Side chain substitutions in a minibinder against a bacterial adenylate cyclase

The binder covered a surface of bacterial adenylate cyclase made largely of loops, with contributions from strands and helices. One side presented a loop in which two arginines flanked a run of uncharged residues. The other offered a histidine, a valine and backbone groups available for hydrogen bonding.

Target sequence: MTKEIEKKYLIDINKLPSLTQGIEIKQGYISTSLRATTRIRVAGDKAYLTLKGRTQGLTRTEFEYQIPIEDAIQMLAEFCEGSAIEKTRYLVKQSKHTWEIDVFHGDNHGLVVAEIELGSEDESYDLPEWVTEDVSHEVKYCNSNLLTNPYKNWL

Starting binder, 88 residues: NLGNLSLEEVQETFQEVRIEGGQSIELADDALERAFRARKAGDTKAYKAALNDLIKAFKSFLDYFPDLSEEDKKKLRGMIESVKKLAQ

Predicted complex (target, then binder):
Amino acid sequence: MTKEIEKKYLIDINKLPSLTQGIEIKQGYISTSLRATTRIRVAGDKAYLTLKGRTQGLTRTEFEYQIPIEDAIQMLAEFCEGSAIEKTRYLVKQSKHTWEIDVFHGDNHGLVVAEIELGSEDESYDLPEWVTEDVSHEVKYCNSNLLTNPYKNWL
Amino acid sequence: NLGNLSLEEVQETFQEVRIEGGQSIELADDALERAFRARKAGDTKAYKAALNDLIKAFKSFLDYFPDLSEEDKKKLRGMIESVKKLAQ
Repeated sequence: MTKEIEKKYLIDINKLPSLTQGIEIKQGYISTSLRATTRIRVAGDKAYLTLKGRTQGLTRTEFEYQIPIEDAIQMLAEFCEGSAIEKTRYLVKQSKHTWEIDVFHGDNHGLVVAEIELGSEDESYDLPEWVTEDVSHEVKYCNSNLLTNPYKNWL
Repeated sequence: NLGNLSLEEVQETFQEVRIEGGQSIELADDALERAFRARKAGDTKAYKAALNDLIKAFKSFLDYFPDLSEEDKKKLRGMIESVKKLAQ
């Protein structure tokens, strides 16, 4: 079984198609220990608690639980370090693939990132004209890093 | 010798590097998992691709995290060298 591969890109906003039906996402981290991350995420009308451990050979321990949204809101306000990530996620279908376009808000206002998941290393896909730089391996675009060093501090 | 590690030793050494931000660690841990899986499957193309992604992640850590200790920077540079040799 192969793991899906995520590619992450910057966008030329002037060429981006019209976006509709976005999902509001607010997420934060209770802890960022070397043993595991603990994440709270509100996405639309649902909320999740996720714990991801470290990879050991071929395995990684992960738990994800749907939790009451009001509990998640309180956890985000009281238990998470720093500000939460706030973004709107839009889906854009291009050929056989669906792109996830994240429009960030708050301290990350002005940042727009596109993501696509591929089934294999050699899966071909067309880059839309609005896609620019591949930032898939740039750690500063990781959501946990956008909390501690938000886009507003890059300028 | 941090420049001649096996893939297993790279994984163990990386667990000792103190990187703030859990999702950043996932970039390298995901690449390691793919490399182990590809090696087990005998898929040389996928193996080299995963190792190249691992190198990119380690380089990004050196570029992005100015507060890394000199010891952790040495580990990252050594692991980059080791993974380059494994990818040959």

The binder's second helix spanned the site, from the target's R54–R60 loop to its H137–N145 segment. Helix 1 also met that loop, while helix 3 lay along target E121, H137 and V139.

Structures and binding changes alike were computed, not measured, with a structure prediction model judging each variant's interface. Each variant was made from, and compared with, the best design so far, called the working design. Substitutions were carried forward only where stated.

1. S60Y replaced a helix 3 serine that hydrogen-bonded to the backbone of target H137 and V139. The variant was predicted to bind more weakly. It could not be placed reliably on the target, so its contacts were unknown. A serine that reaches the opposing backbone sits very close to it, probably leaving too little room for a ring.

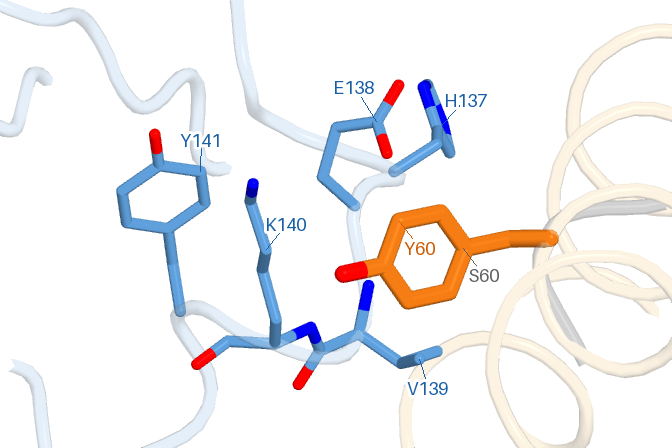
S60Y overlaid on the earlier design's pose near target H137 and V139, with the old side chain gray, the new one orange and target residues blue. Each close-up shows one of several predicted models, with close polar atoms joined by dashes; only those that persist from model to model count as bonds in the text.

2. A49K lengthened a helix 3 residue resting against target E121, and F65R replaced a loop phenylalanine that grazed target V139 and N145. Computed binding went down. The arrangement of the complex became uncertain, and neither substitution could be singled out. Any attraction between the lysine and target E121 was apparently outweighed.

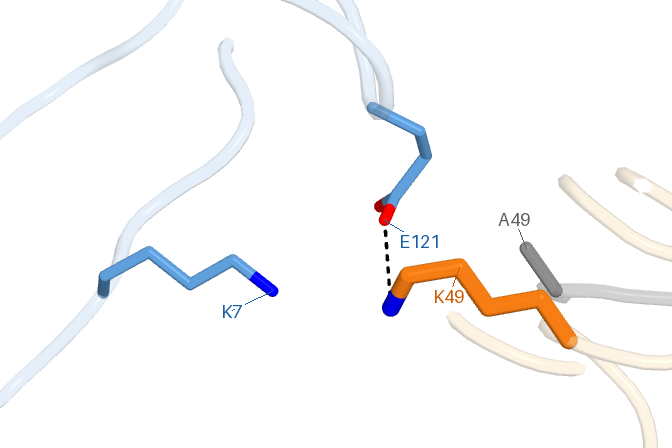
A49K beside target K7 and E121.

3. E33M removed a helix 2 glutamate that formed a salt bridge with target K3 and touched target T55 and L58. This was predicted to stabilize the complex, and M33 entered the working design. Methionine gave up the salt bridge but lay against target T55, L58, T59 and R60, while binder Q11 gained a hydrogen bond to target T55. A flexible nonpolar chain probably suited the carbon-rich parts of this loop better than a carboxylate did.

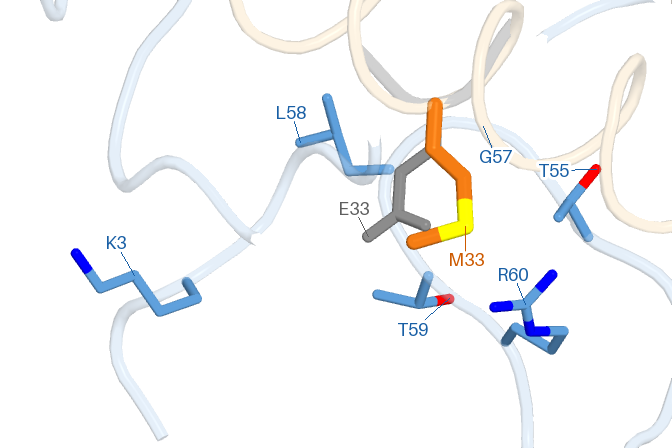
E33M among target K3, T55, L58, T59 and R60.

4. F14M exchanged a helix 1 ring that leaned on target R54, and E20Q neutralized a loop residue in marginal contact with target N145. Computed binding stayed about the same. M14 only brushed the arginine, and Q20 remained peripheral, suggesting that neither the ring nor the charge was essential.

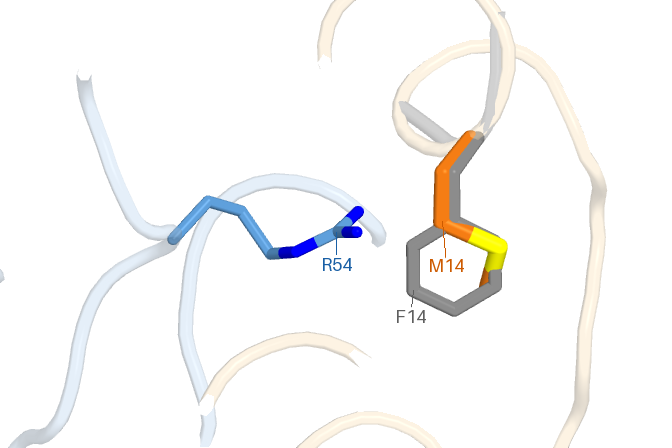
F14M next to target R54.

5. A49Y and K56H altered helix 3 residues that touched target E121 and H137, respectively. The variant was expected to bind about as tightly as the working design. Both new side chains kept the old partners, with some reshuffling of hydrogen bonds elsewhere. These positions seemed to accommodate rings without profiting from them.

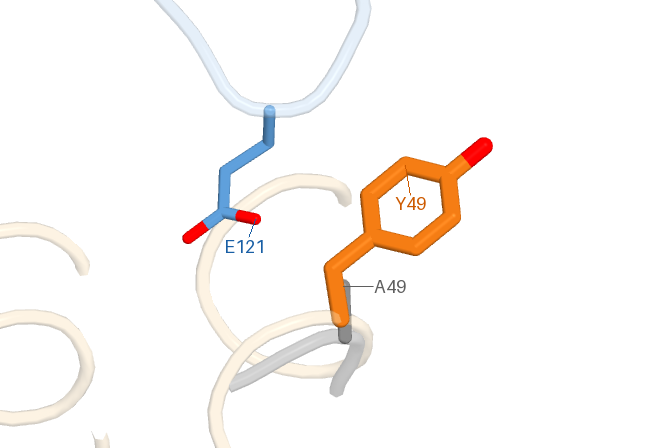
A49Y next to target E121.

6. Q11L replaced a helix 1 glutamine that touched target Q56 and hydrogen-bonded to target T55 and the G57 backbone. Alongside it, E26Y replaced the helix 2 salt bridge partner of target K52. Computed binding fell sharply, and no dependable structure emerged. Leucine's side chain cannot hydrogen-bond and tyrosine lacks the negative charge, so either substitution could have removed an anchor.

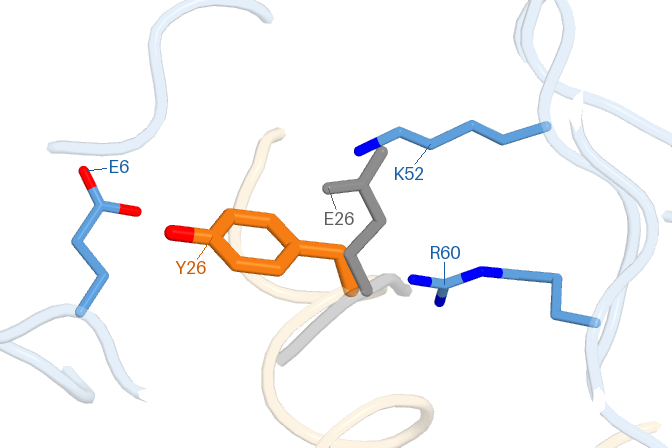
E26Y overlaid on the earlier design's pose, with target E6, K52 and R60.

7. S60H changed the serine that sat against target V139 and bonded to the backbone there and at target H137. The result was expected to be a far weaker binder. Its position on the target was unresolved. Although histidine can form hydrogen bonds, its ring, like tyrosine's, was probably too large to stand in for the small hydroxyl.

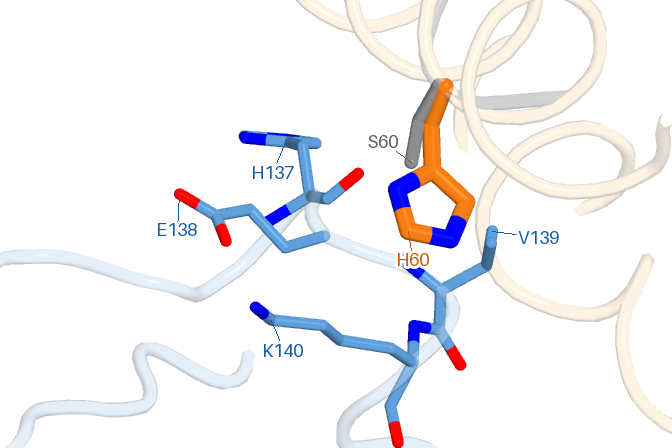
S60H overlaid on the earlier design's pose, with target H137 through K140.

8. R18F replaced a loop arginine touching target L34, while M33E restored glutamate where methionine met target T55, L58, T59 and R60. Together they were predicted to diminish binding greatly. No trustworthy contacts could be read. Reversing variant 3 likely explained part of the loss, and its size hinted that R18F also contributed.

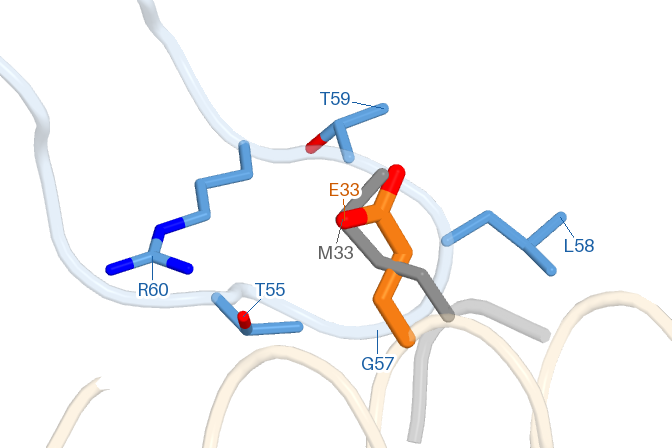
M33E with target T55 and G57 through R60.

9. S24H changed a helix 2 serine that touched target V139 and hydrogen-bonded to target N145, and S60V changed the serine bonded to the target's H137 and V139 backbone. The pair was predicted to destabilize the complex, whose geometry was left in doubt. Both substitutions added bulk near target V139 and removed a bonding hydroxyl, so either might have been responsible.

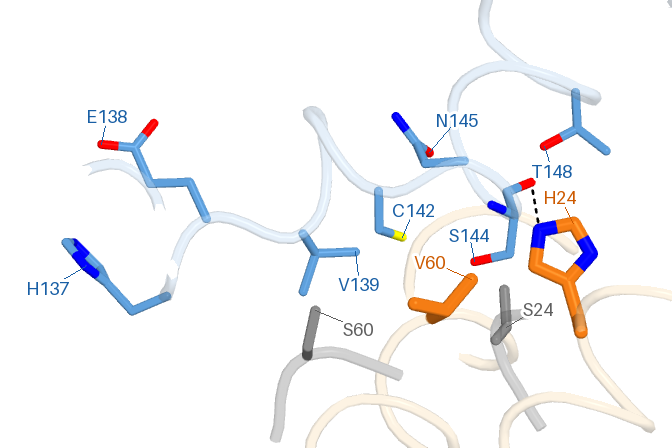
S24H and S60V around target H137, V139 and N145.

10. Q23R replaced a helix 2 glutamine that touched target C142 and hydrogen-bonded to target N143 and, through its own backbone, to target S144. A46V enlarged a helix 3 residue just within reach of target E121. This variant was predicted to bind more weakly. V46 made fuller contact with that glutamate. R23 kept the backbone bond and reached target Y29, but lost the other glutamine contacts and approached target K52. Repulsion between these positive charges was a plausible cause, though it was not isolated.

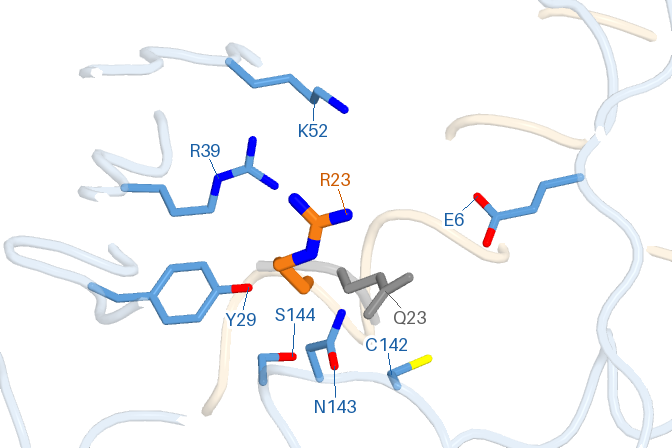
Q23R among target Y29, K52, C142, N143 and S144.

11. F14D put an acid in place of the ring against target R54, and K45N replaced a helix 3 lysine salt-bridged to target D122. Computed binding went down steeply, leaving no reliable picture of the interface. The missing salt bridge may have mattered. So may the loss of nonpolar bulk at position 14, which methionine had preserved, and both new residues are also poor helix formers.

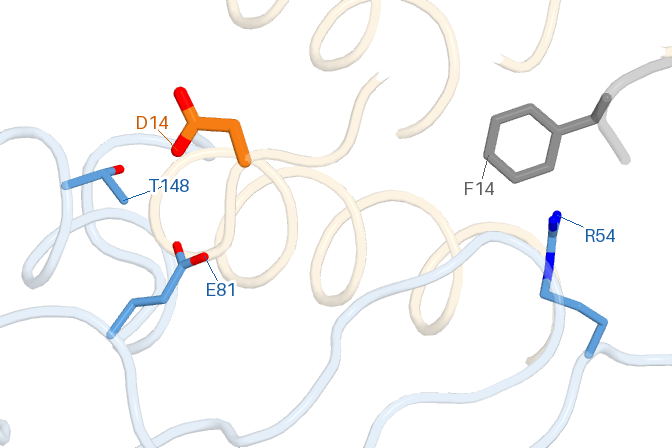
F14D overlaid on the earlier design's pose, with target R54, E81 and T148.

12. Q15K changed a helix 1 glutamine hydrogen-bonded to the target's T55 backbone, and A57V enlarged a helix 3 alanine that scarcely reached target H137. The variant was predicted to bind far more tightly and became the working design. K15 kept the backbone bond, touched target R54 and hydrogen-bonded to target Q56. V57 settled against the histidine, perhaps filling a gap. This comparison alone could not divide the credit.

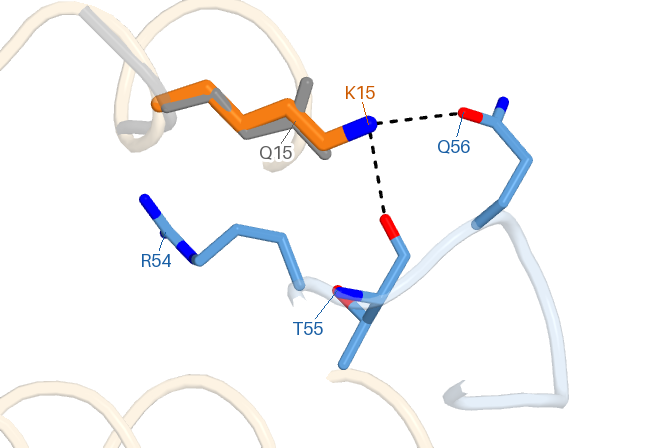
Q15K beside target R54, T55 and Q56.

13. M33Q placed an amide where methionine lay across target T55, L58, T59 and R60. The substitution was predicted to diminish binding. Q33 gained a hydrogen bond to the target's L58 backbone but lost contact with target R60, and binder Q11 and K15 lost hydrogen bonds to target T55. As with glutamate, a polar side chain of similar length seemed a poorer fit than methionine.

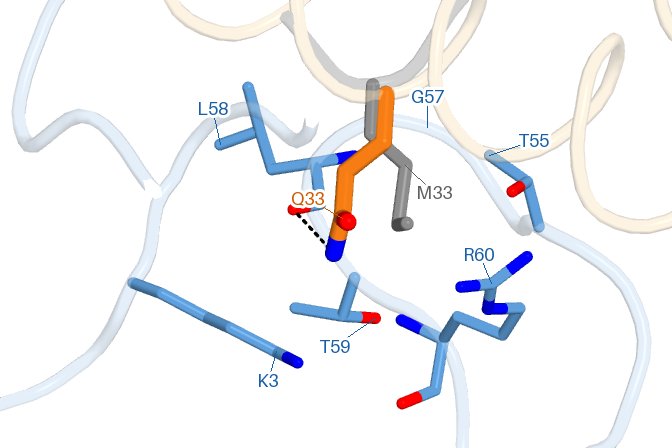
M33Q among target T55, L58, T59 and R60.

14. D30W replaced a helix 2 aspartate that formed a salt bridge with target R60. Computed binding decreased. Tryptophan instead lay against target E4 and hydrogen-bonded to its backbone, while binder M33 lost touch with target R60. The new contacts apparently did not repay the loss of those to the arginine.

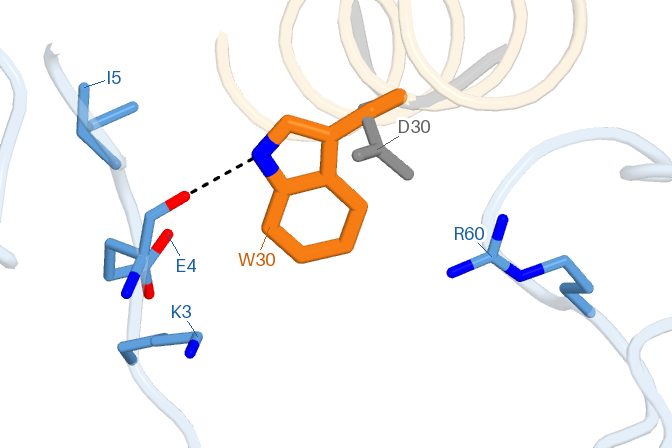
D30W with target K3, E4, I5 and R60.

15. Q23G removed the side chain that touched target C142 and bonded to the target's N143 backbone, and F61I trimmed a helix 3 residue resting on target V139. The combination was predicted to boost binding, and both substitutions were kept. G23 retained its backbone hydrogen bond to target S144. I61 only skimmed target V139, but binder L27 regained a contact with that valine, lost in variant 12. Smaller residues may have let the helices seat better, although their separate effects were unknown.

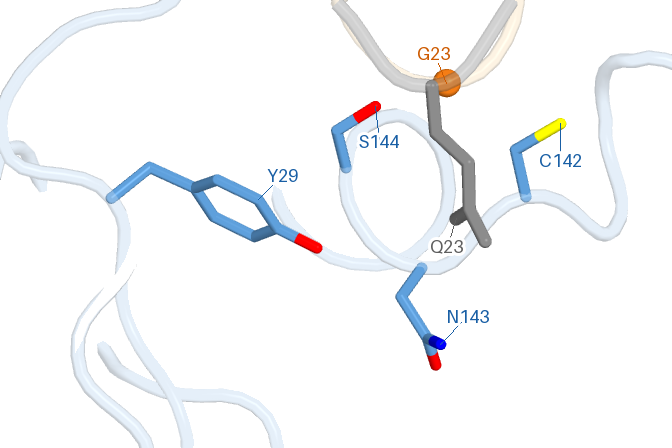
Q23G near target Y29, C142, N143 and S144.

16. K15Q restored glutamine where lysine touched target R54 and hydrogen-bonded to target Q56 and the T55 backbone. Computed binding was essentially unchanged, so K15 stayed. Glutamine kept these contacts except the bond to target Q56. The lysine thus seemed dispensable here, pointing to A57V as the likelier source of the gain in variant 12.

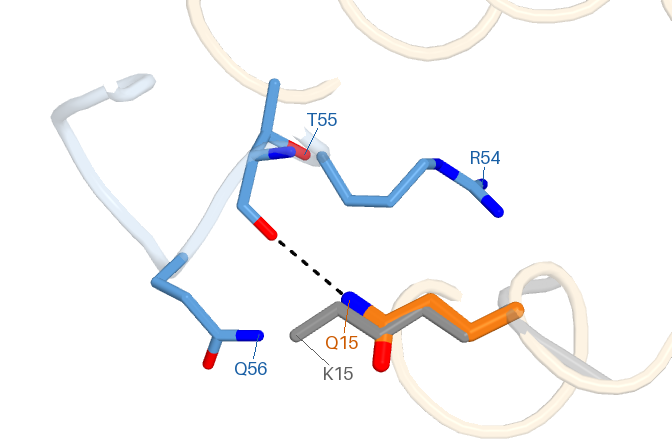
K15Q beside target R54, T55 and Q56.

17. F14R replaced a ring by then only in light contact with target R54, and F36I replaced a helix 2 ring covering target G57 and L58. The variant was expected to be a weaker binder. R14 found no lasting partner, I36 reached only the leucine, and binder Q11 lost contacts with target T55 and Q56. Reduced coverage of the loop or a positive charge near target R54 could have loosened this side of the interface.

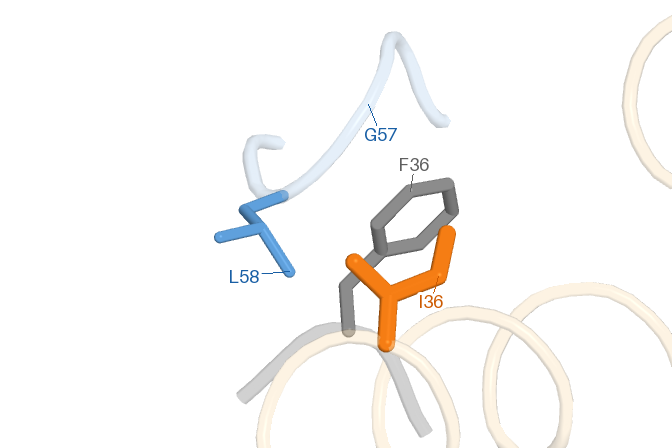
F36I next to target G57 and L58.

The best design overall was variant 15, carrying Q15K, Q23G, E33M, A57V and F61I. It was predicted to bind far more tightly than the starting binder, with a confidently modelled interface.

Final sequence: NLGNLSLEEVQETFKEVRIEGGGSIELADDALMRAFRARKAGDTKAYKAALNDLIKVFKSILDYFPDLSEEDKKKLRGMIESVKKLAQ

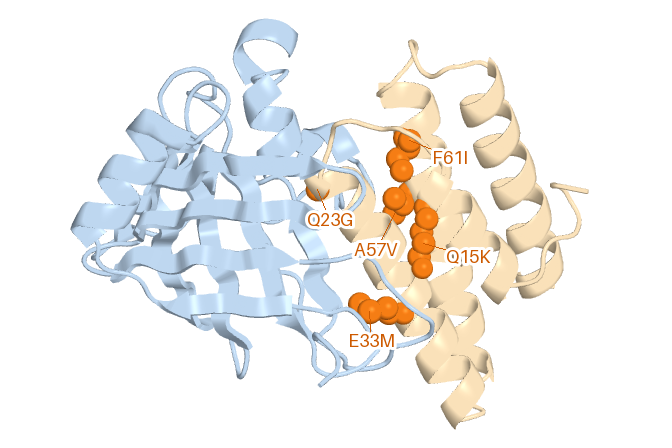
The whole final complex, with the target pale blue, the binder pale orange and side chains that differ from the start as orange spheres.

Along the target's R54–R60 loop, the predictions favored nonpolar coverage surrounded by polar anchors. Methionine at binder position 33 outperformed glutamate and glutamine, and binder D30, paired with target R60, outperformed tryptophan. Paired substitutions gave less direct support for keeping the binder's hydrogen-bonding Q11, acidic E26, aromatic F36 and a nonpolar residue at 14. Position 15 accepted lysine or glutamine.

Against the target's H137–N145 segment, the predictions favored a close fit of compact binder side chains: serine at 60 to bond with the target backbone, probably valine at 57 against the histidine, and glycine at 23 together with isoleucine at 61. They disfavored rings at 60, along with variants that put arginine at 23, placed either charge at 14, or traded the salt bridges at 26 and 30 for aromatic bulk.